# Mutating a helical minibinder against an Ignatzschineria HEPN domain protein

Target, a HEPN domain-containing protein from Ignatzschineria: MAVKSIDFLNFAEDLFKSASREIEYRNVVSRSYYSSLHLINSFVLNAPKKQQNLINYLCDTKEHLNEKVDSKTLRSFGLRLEQQRRNRVKADYYLHRHLSSYEAKNALKEAKICRALLEKEEDKNI

Starting binder: MSEEERRRRREESKFKIVQMLYDMIEELPEELHEAEISGDSEAAEILEEIIDIINEIIDEILAD

Modelled complex:
Amino acid sequence: MAVKSIDFLNFAEDLFKSASREIEYRNVVSRSYYSSLHLINSFVLNAPKKQQNLINYLCDTKEHLNEKVDSKTLRSFGLRLEQQRRNRVKADYYLHRHLSSYEAKNALKEAKICRALLEKEEDKNI
Amino acid sequence: MSEEERRRRREESKFKIVQMLYDMIEELPEELHEAEISGDSEAAEILEEIIDIINEIIDEILAD
Repeated sequence: MAVKSIDFLNFAEDLFKSASREIEYRNVVSRSYYSSLHLINSFVLNAPKKQQNLINYLCDTKEHLNEKVDSKTLRSFGLRLEQQRRNRVKADYYLHRHLSSYEAKNALKEAKICRALLEKEEDKNI
Repeated sequence: MSEEERRRRREESKFKIVQMLYDMIEELPEELHEAEISGDSEAAEILEEIIDIINEIIDEILAD
């Protein structure tokens, strides 16, 4: 594998430290989202191929089969990822909107929380 | 209705509340920006605090 999910987050954090332009903050938001997407996608056993399909899968408790964690936890990841996806859509597509350093900082924080929670689940006896 | 069904209903309510909280903070970054460009630093500080509090509540609900 040429890159790992953590590489997206490390890149976003390094970019944020030097950022001063809105395009840089937009990229922090976008890379933070993809870090979480790839992390969660690599963790679930029955992941769909598309981003929106992953969120729908995580949030639809009746579809969870043979997963490593319970459906409540998967749904929580789904809700977090959906919010991060909405922020990424703003960053990538809504060129006329304003996106601030505060939003970029929050996007990094959310991606770090998501990773910490998944690492905690990996430490549990499932 | 069984105790297990009551627990499932409570969990659904928690997730619906989280969705409502995310919807509430969707507009707040724009309001924050408007406060910043108007020079209303007190409003900007309050809006940042509100966003932080809402995210903390979401984290508490999802951790439960």

The binder lays two helices across a mostly helical site. At one end, binder F15, V18 and Y22 gather around target L79, which is flanked by K72, R75 and R80. At the other, binder L32, E48, I51 and D52 surround target Y102. Acidic binder side chains pair with target arginines along the way.

All structures and effects here are computed, and none has been confirmed by experiment. Each mutant is built on the running best, initially the starting binder.

## F15→L and E48→D

In this mutant, predicted recognition of the target is far poorer than in the running best. F15 lay against target K72, R75 and L79, and E48 against target Y102. Both replacements are smaller and may fall short, but the mutant cannot be placed with confidence.

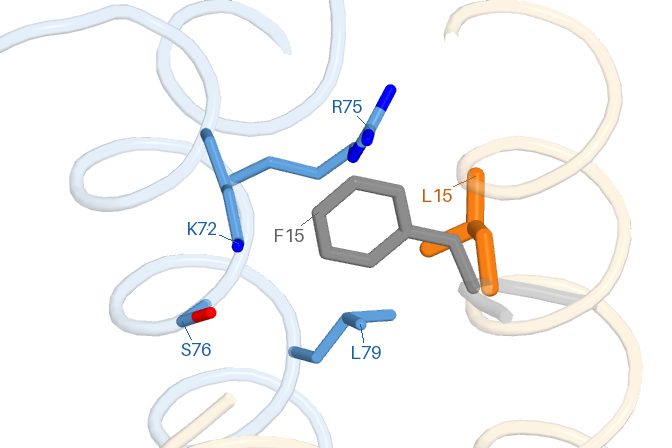
F15→L beside target K72, R75, S76 and L79, with the old side chain gray, the new one orange and target residues blue. Each close-up shows one of several predicted models, with close polar atoms joined by dashes; the discussion ignores those that don't recur across predictions.

## F15→E and Y22→H

Modelled binding shows a large loss relative to the running best. Both original rings covered target L79, with Y22 also reaching target Q83. No reliable pose emerges, but a carboxylate and a smaller, polar ring are presumably poor cover for a leucine.

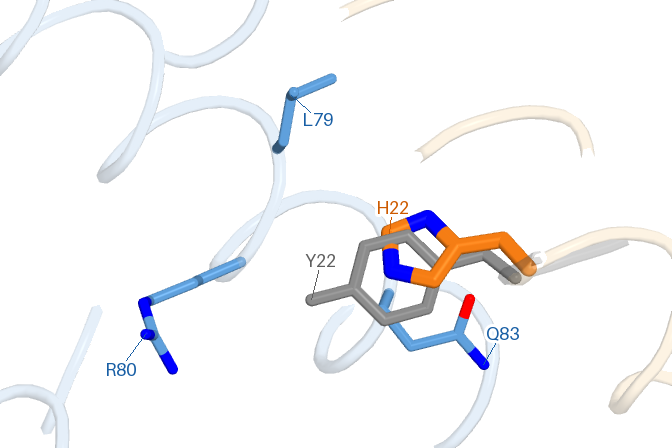
Y22→H, overlaid on the earlier pose, with target L79, R80 and Q83.

## F15→L and E30→R

These mutations may render the binder far less potent. The F15 ring goes again, and a positive charge replaces the glutamate that paired with target R97. Either could be costly, and the uncertain pose does not separate them.

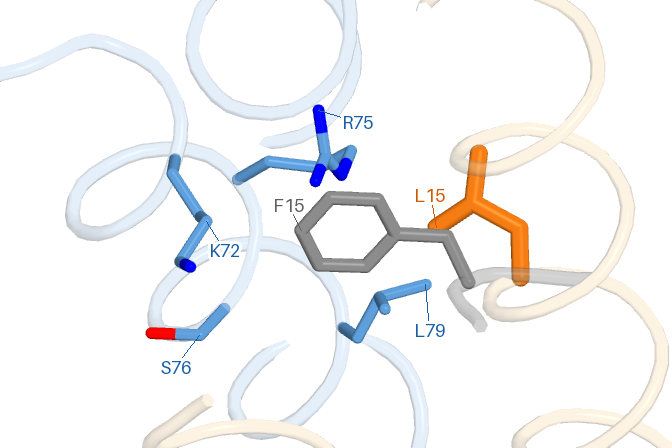
F15→L with target K72, R75, S76 and L79.

## V18→K and P29→G

Recognition is predicted to be much poorer, with no dependable placement. V18 touched target L79, and P29 target E103. Lysine brings charge to a hydrophobic contact, while glycine removes packing surface and loosens the backbone, so both are plausible causes.

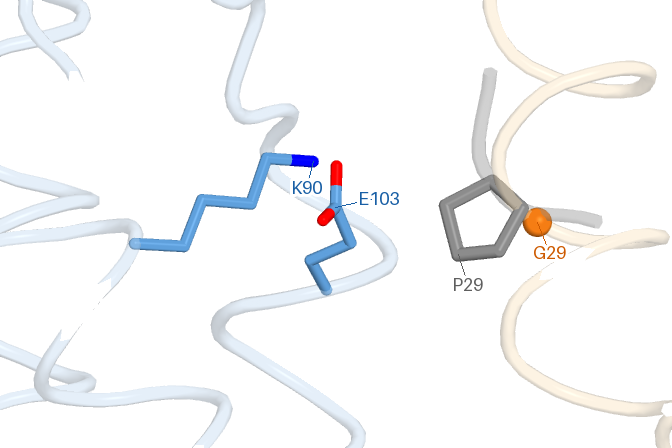
P29→G, overlaid on the earlier pose, with target K90 and E103.

## L62→N

The computed result is a large loss of binding. L62 rested against target S76 and R80, and without it the binder has no well-defined position. A short, polar amide probably cannot replace that nonpolar packing.

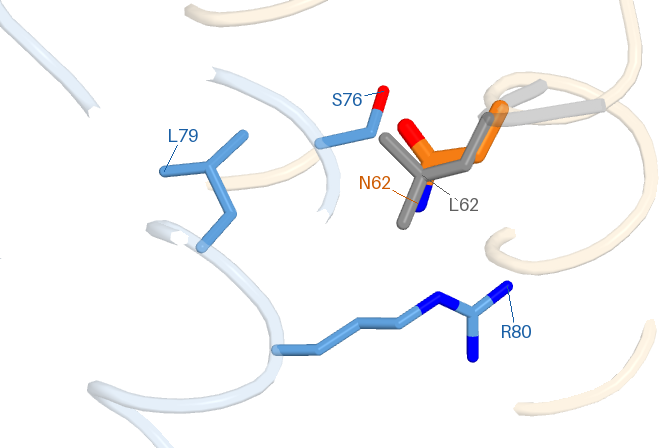
L62→N, overlaid on the earlier pose, with target S76, L79 and R80.

## L62→M

L62→M is expected to make the binder less potent, though the penalty is smaller than with asparagine. The pose is again uncertain. Together, these mutants suggest that the surface at target S76 and R80 prefers a hydrophobic partner, particularly one with leucine's branched shape.

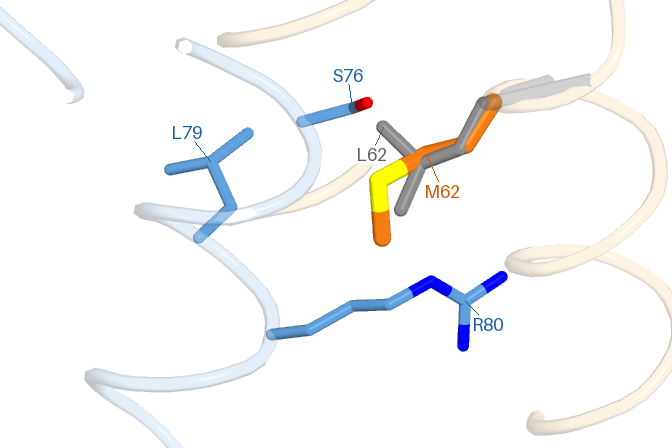
L62→M with target S76, L79 and R80.

## V18→A and H33→G

Predicted recognition falls far below the running best. Alanine offers target L79 less surface, and glycine removes the ring that lay against target H98, where H33 also hydrogen-bonded. Lost packing is a reasonable guess, though there is no trustworthy pose to check.

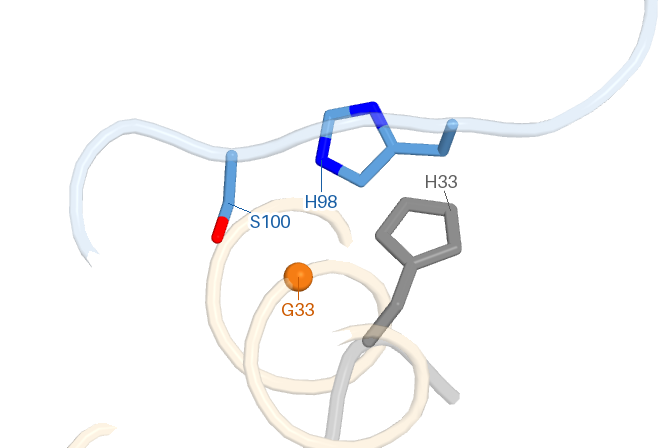
H33→G with target H98 and S100.

## E11→Q and H33→G

Modelled binding again suffers a large loss, and the placement is unresolved. E11→Q removes a negative charge beside target K72. Its partner H33→G now looks suspect, especially as glycine destabilizes helices, but neither mutant isolates it.

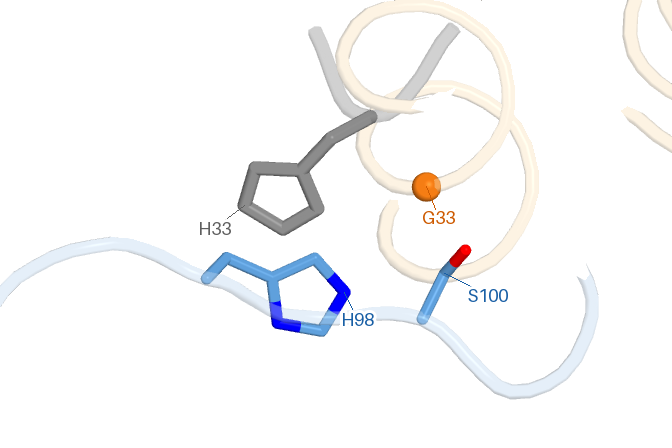
H33→G beside target H98 and S100.

## D52→M

This mutation is predicted to leave the binder less potent. D52 hydrogen-bonded to target Y102, a role methionine fills poorly. That probably explains the drop, although the new contacts cannot be read reliably.

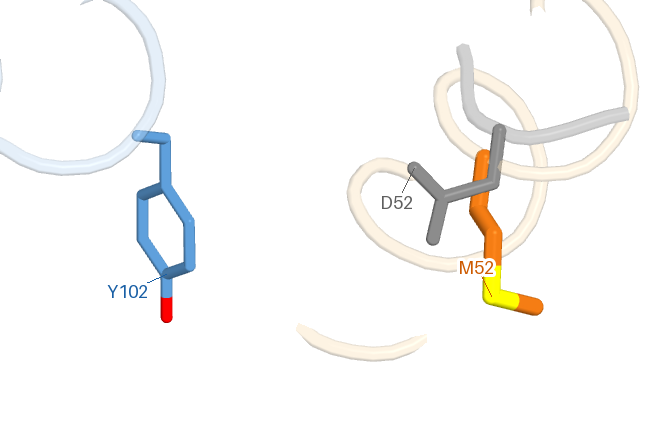
D52→M with target Y102.

## Q19→K and E48→K

Predicted recognition improves, and this mutant becomes the running best. Where Q19 only grazed target L79, K19 packs against it, presumably through its methylene chain. K48 preserves both the packing and the backbone hydrogen bond with target Y102, so that contact needs no acid. Binder F15 loses touch with target K72. The added cover on L79 may help, but neither lysine can be credited alone.

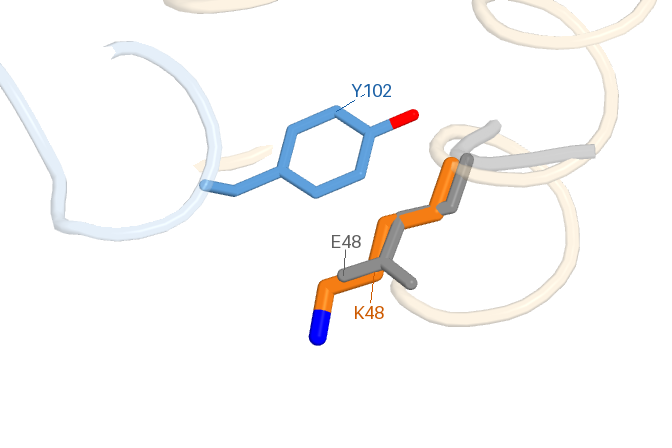
E48→K with target Y102.

## N55→D

The result is a large loss in computed binding. N55 brushed target N106 and E110; D55 brushes target N106 and K109, while binder K48 stops packing against target Y102. Such faint contacts explain little, though an extra carboxylate near target E110 may be unfavorable.

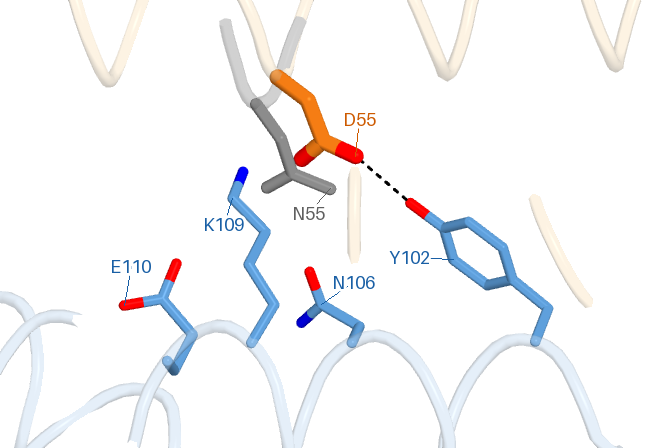
N55→D with target Y102, N106, K109 and E110.

## E11→Q and H33→Q

This pair is expected to lower potency. The glutamines still touch target K72 and H98 respectively, but the salt bridge E11 makes to K72 in the running best disappears. Binder F15 regains contact with K72 and binder K14 no longer sits close to that like charge, apparently without compensating. The lost charge pair or the lost histidine ring could be responsible.

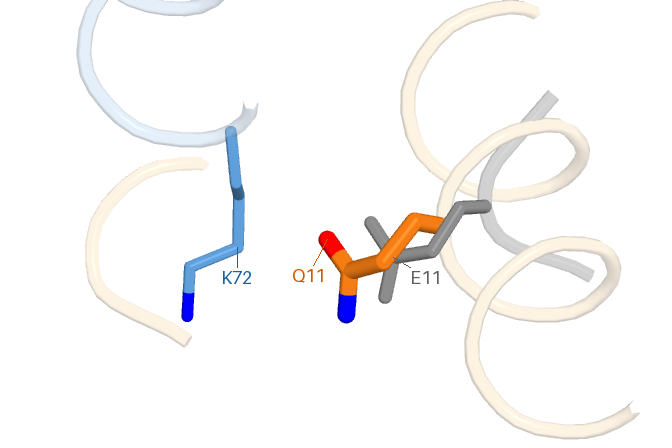
E11→Q with target K72.

## P29→F and N55→L

Modelled recognition is improved, and both mutations are carried forward. P29 reached only target E103, whereas F29 spreads across target Y102, E103 and N106. Binder E26 also gains a hydrogen bond to target Q83. L55, like the asparagine, merely skims target N106 and E110. The contacts point toward F29, and removing a helical proline may help too, but this mutant alone cannot assign credit.

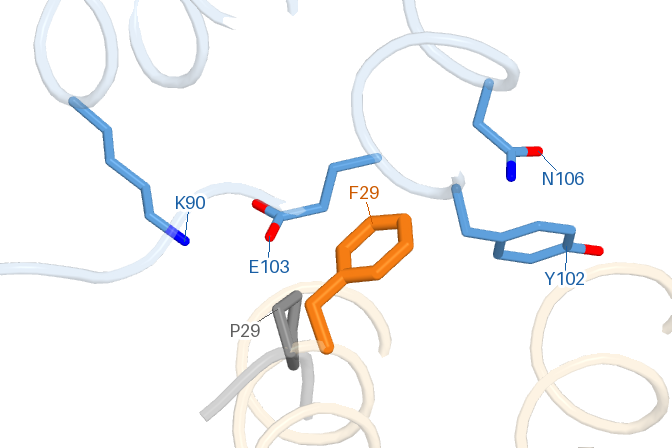
P29→F with target K90, Y102, E103 and N106.

## Y22→R and L62→F

Predicted binding drops sharply, leaving no convincing pose. Y22 lay against target Q83, and arginine there would bring positive charge near target R80 and R86. Phenylalanine may meanwhile be too bulky for leucine's place against target S76 and R80.

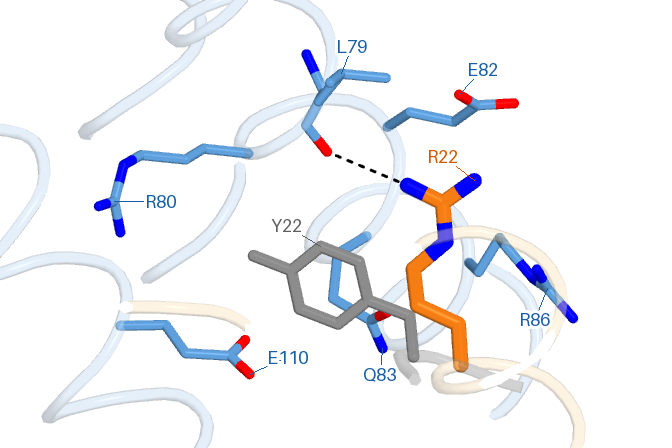
Y22→R with target L79, R80, E82, Q83, R86 and E110.

## E12→D

E12→D is expected to leave the binder about equally potent, and it is not kept. Aspartate maintains the salt bridge to target R75, so side-chain length seems to matter little here.

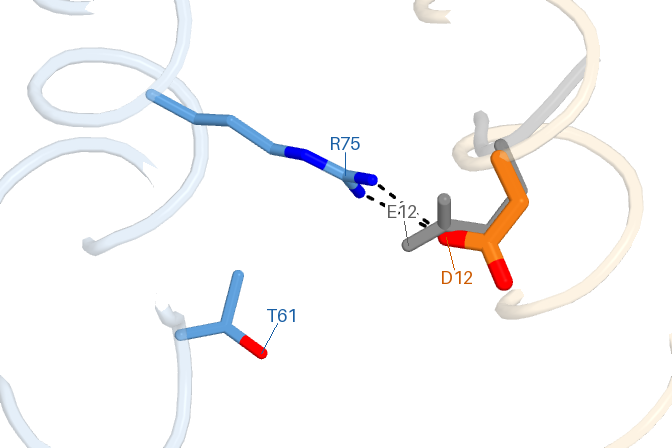
E12→D with target T61 and R75.

## K19→I

Computed recognition is poorer than in the running best. Both side chains pack against target L79, so the contacts do not explain the difference. Lysine's flexibility, or its charge near target E82, may suit this spot better.

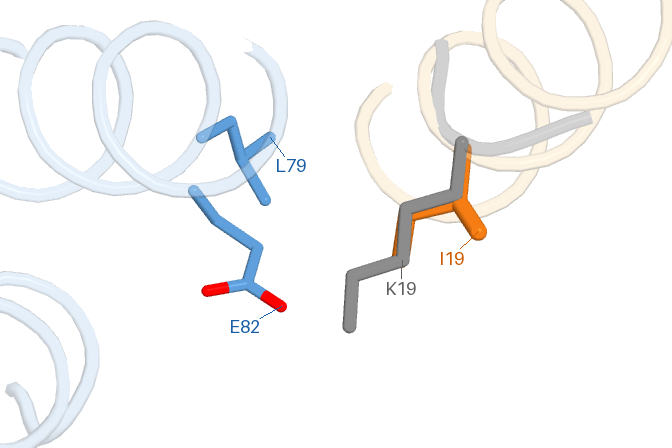
K19→I with target L79 and E82.

## E12→Y and L55→M

Modelled binding is roughly at parity, and the running best stands. Y12 gives up the salt bridge to target R75 and finds no stable partner, while M55 settles against target E110. Binder E11 now pairs with target R75, and binder K19 with target E82, but target Y102 loses its backbone hydrogen bond with binder K48 and its packing with binder I51. These shifts may cancel.

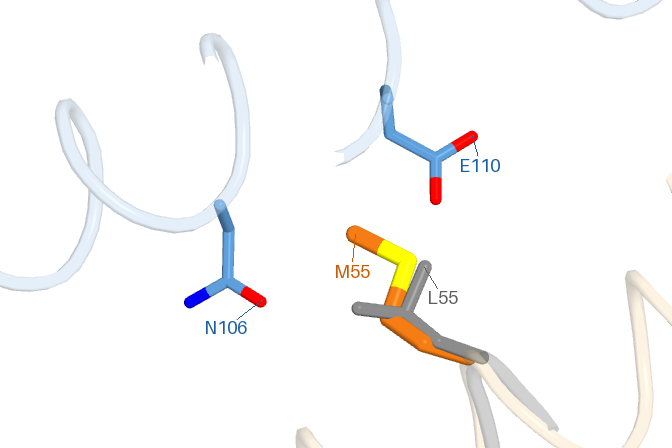
L55→M with target N106 and E110.

## L55→N

L55→N is predicted to make the binder more potent, and it is kept. The restored asparagine now hydrogen-bonds to target N106, which leucine hardly reached. This apparently outweighs losing binder K48's backbone hydrogen bond and binder I51's packing at target Y102. The mutant differs from the earlier Q19→K, E48→K design only by P29→F, which isolates phenylalanine as beneficial.

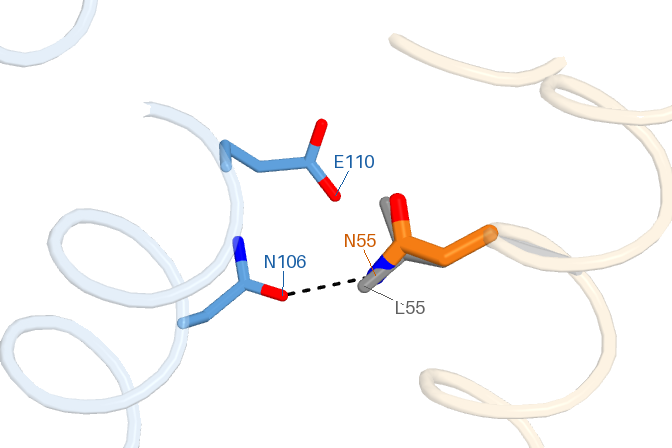
L55→N with target N106 and E110.

## The final design and what the target wants

The overall best carries Q19→K, P29→F and E48→K. Its interface is modelled with confidence, and its predicted binding is far better than the starting binder's.

Final binder: MSEEERRRRREESKFKIVKMLYDMIEELFEELHEAEISGDSEAAEILKEIIDIINEIIDEILAD

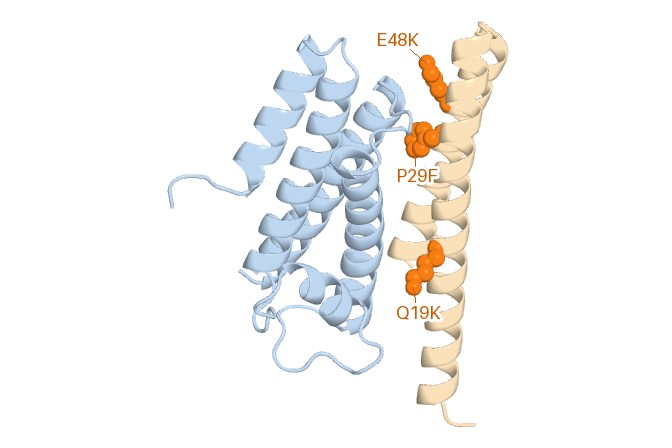
The final complex, with the target pale blue, the binder pale orange and the side chains from Q19→K, P29→F and E48→K as orange spheres.

The predictions favor a binder that covers two patches. Around target L79, they favor aromatic F15 and Y22, nonpolar V18 and a lysine at 19, with leucine at 62 against target S76 and R80. The evidence for 15, 18 and 22 comes only from paired mutations. Around target Y102, they favor an aromatic ring at 29, packing from binder L32 and K48, and hydrogen bonds from binder D52 to target Y102 and binder N55 to target N106.

The best model also keeps binder H33 on target H98, and acids at 26, 30 and 59 opposite the target's basic residues. Binder position 12 appears tolerant. The predictions argue against an acid at 55, methionine at 52, isoleucine at 19 and replacing L62, and, less directly, against introducing glycine into the first helix or shrinking the side chains around target L79.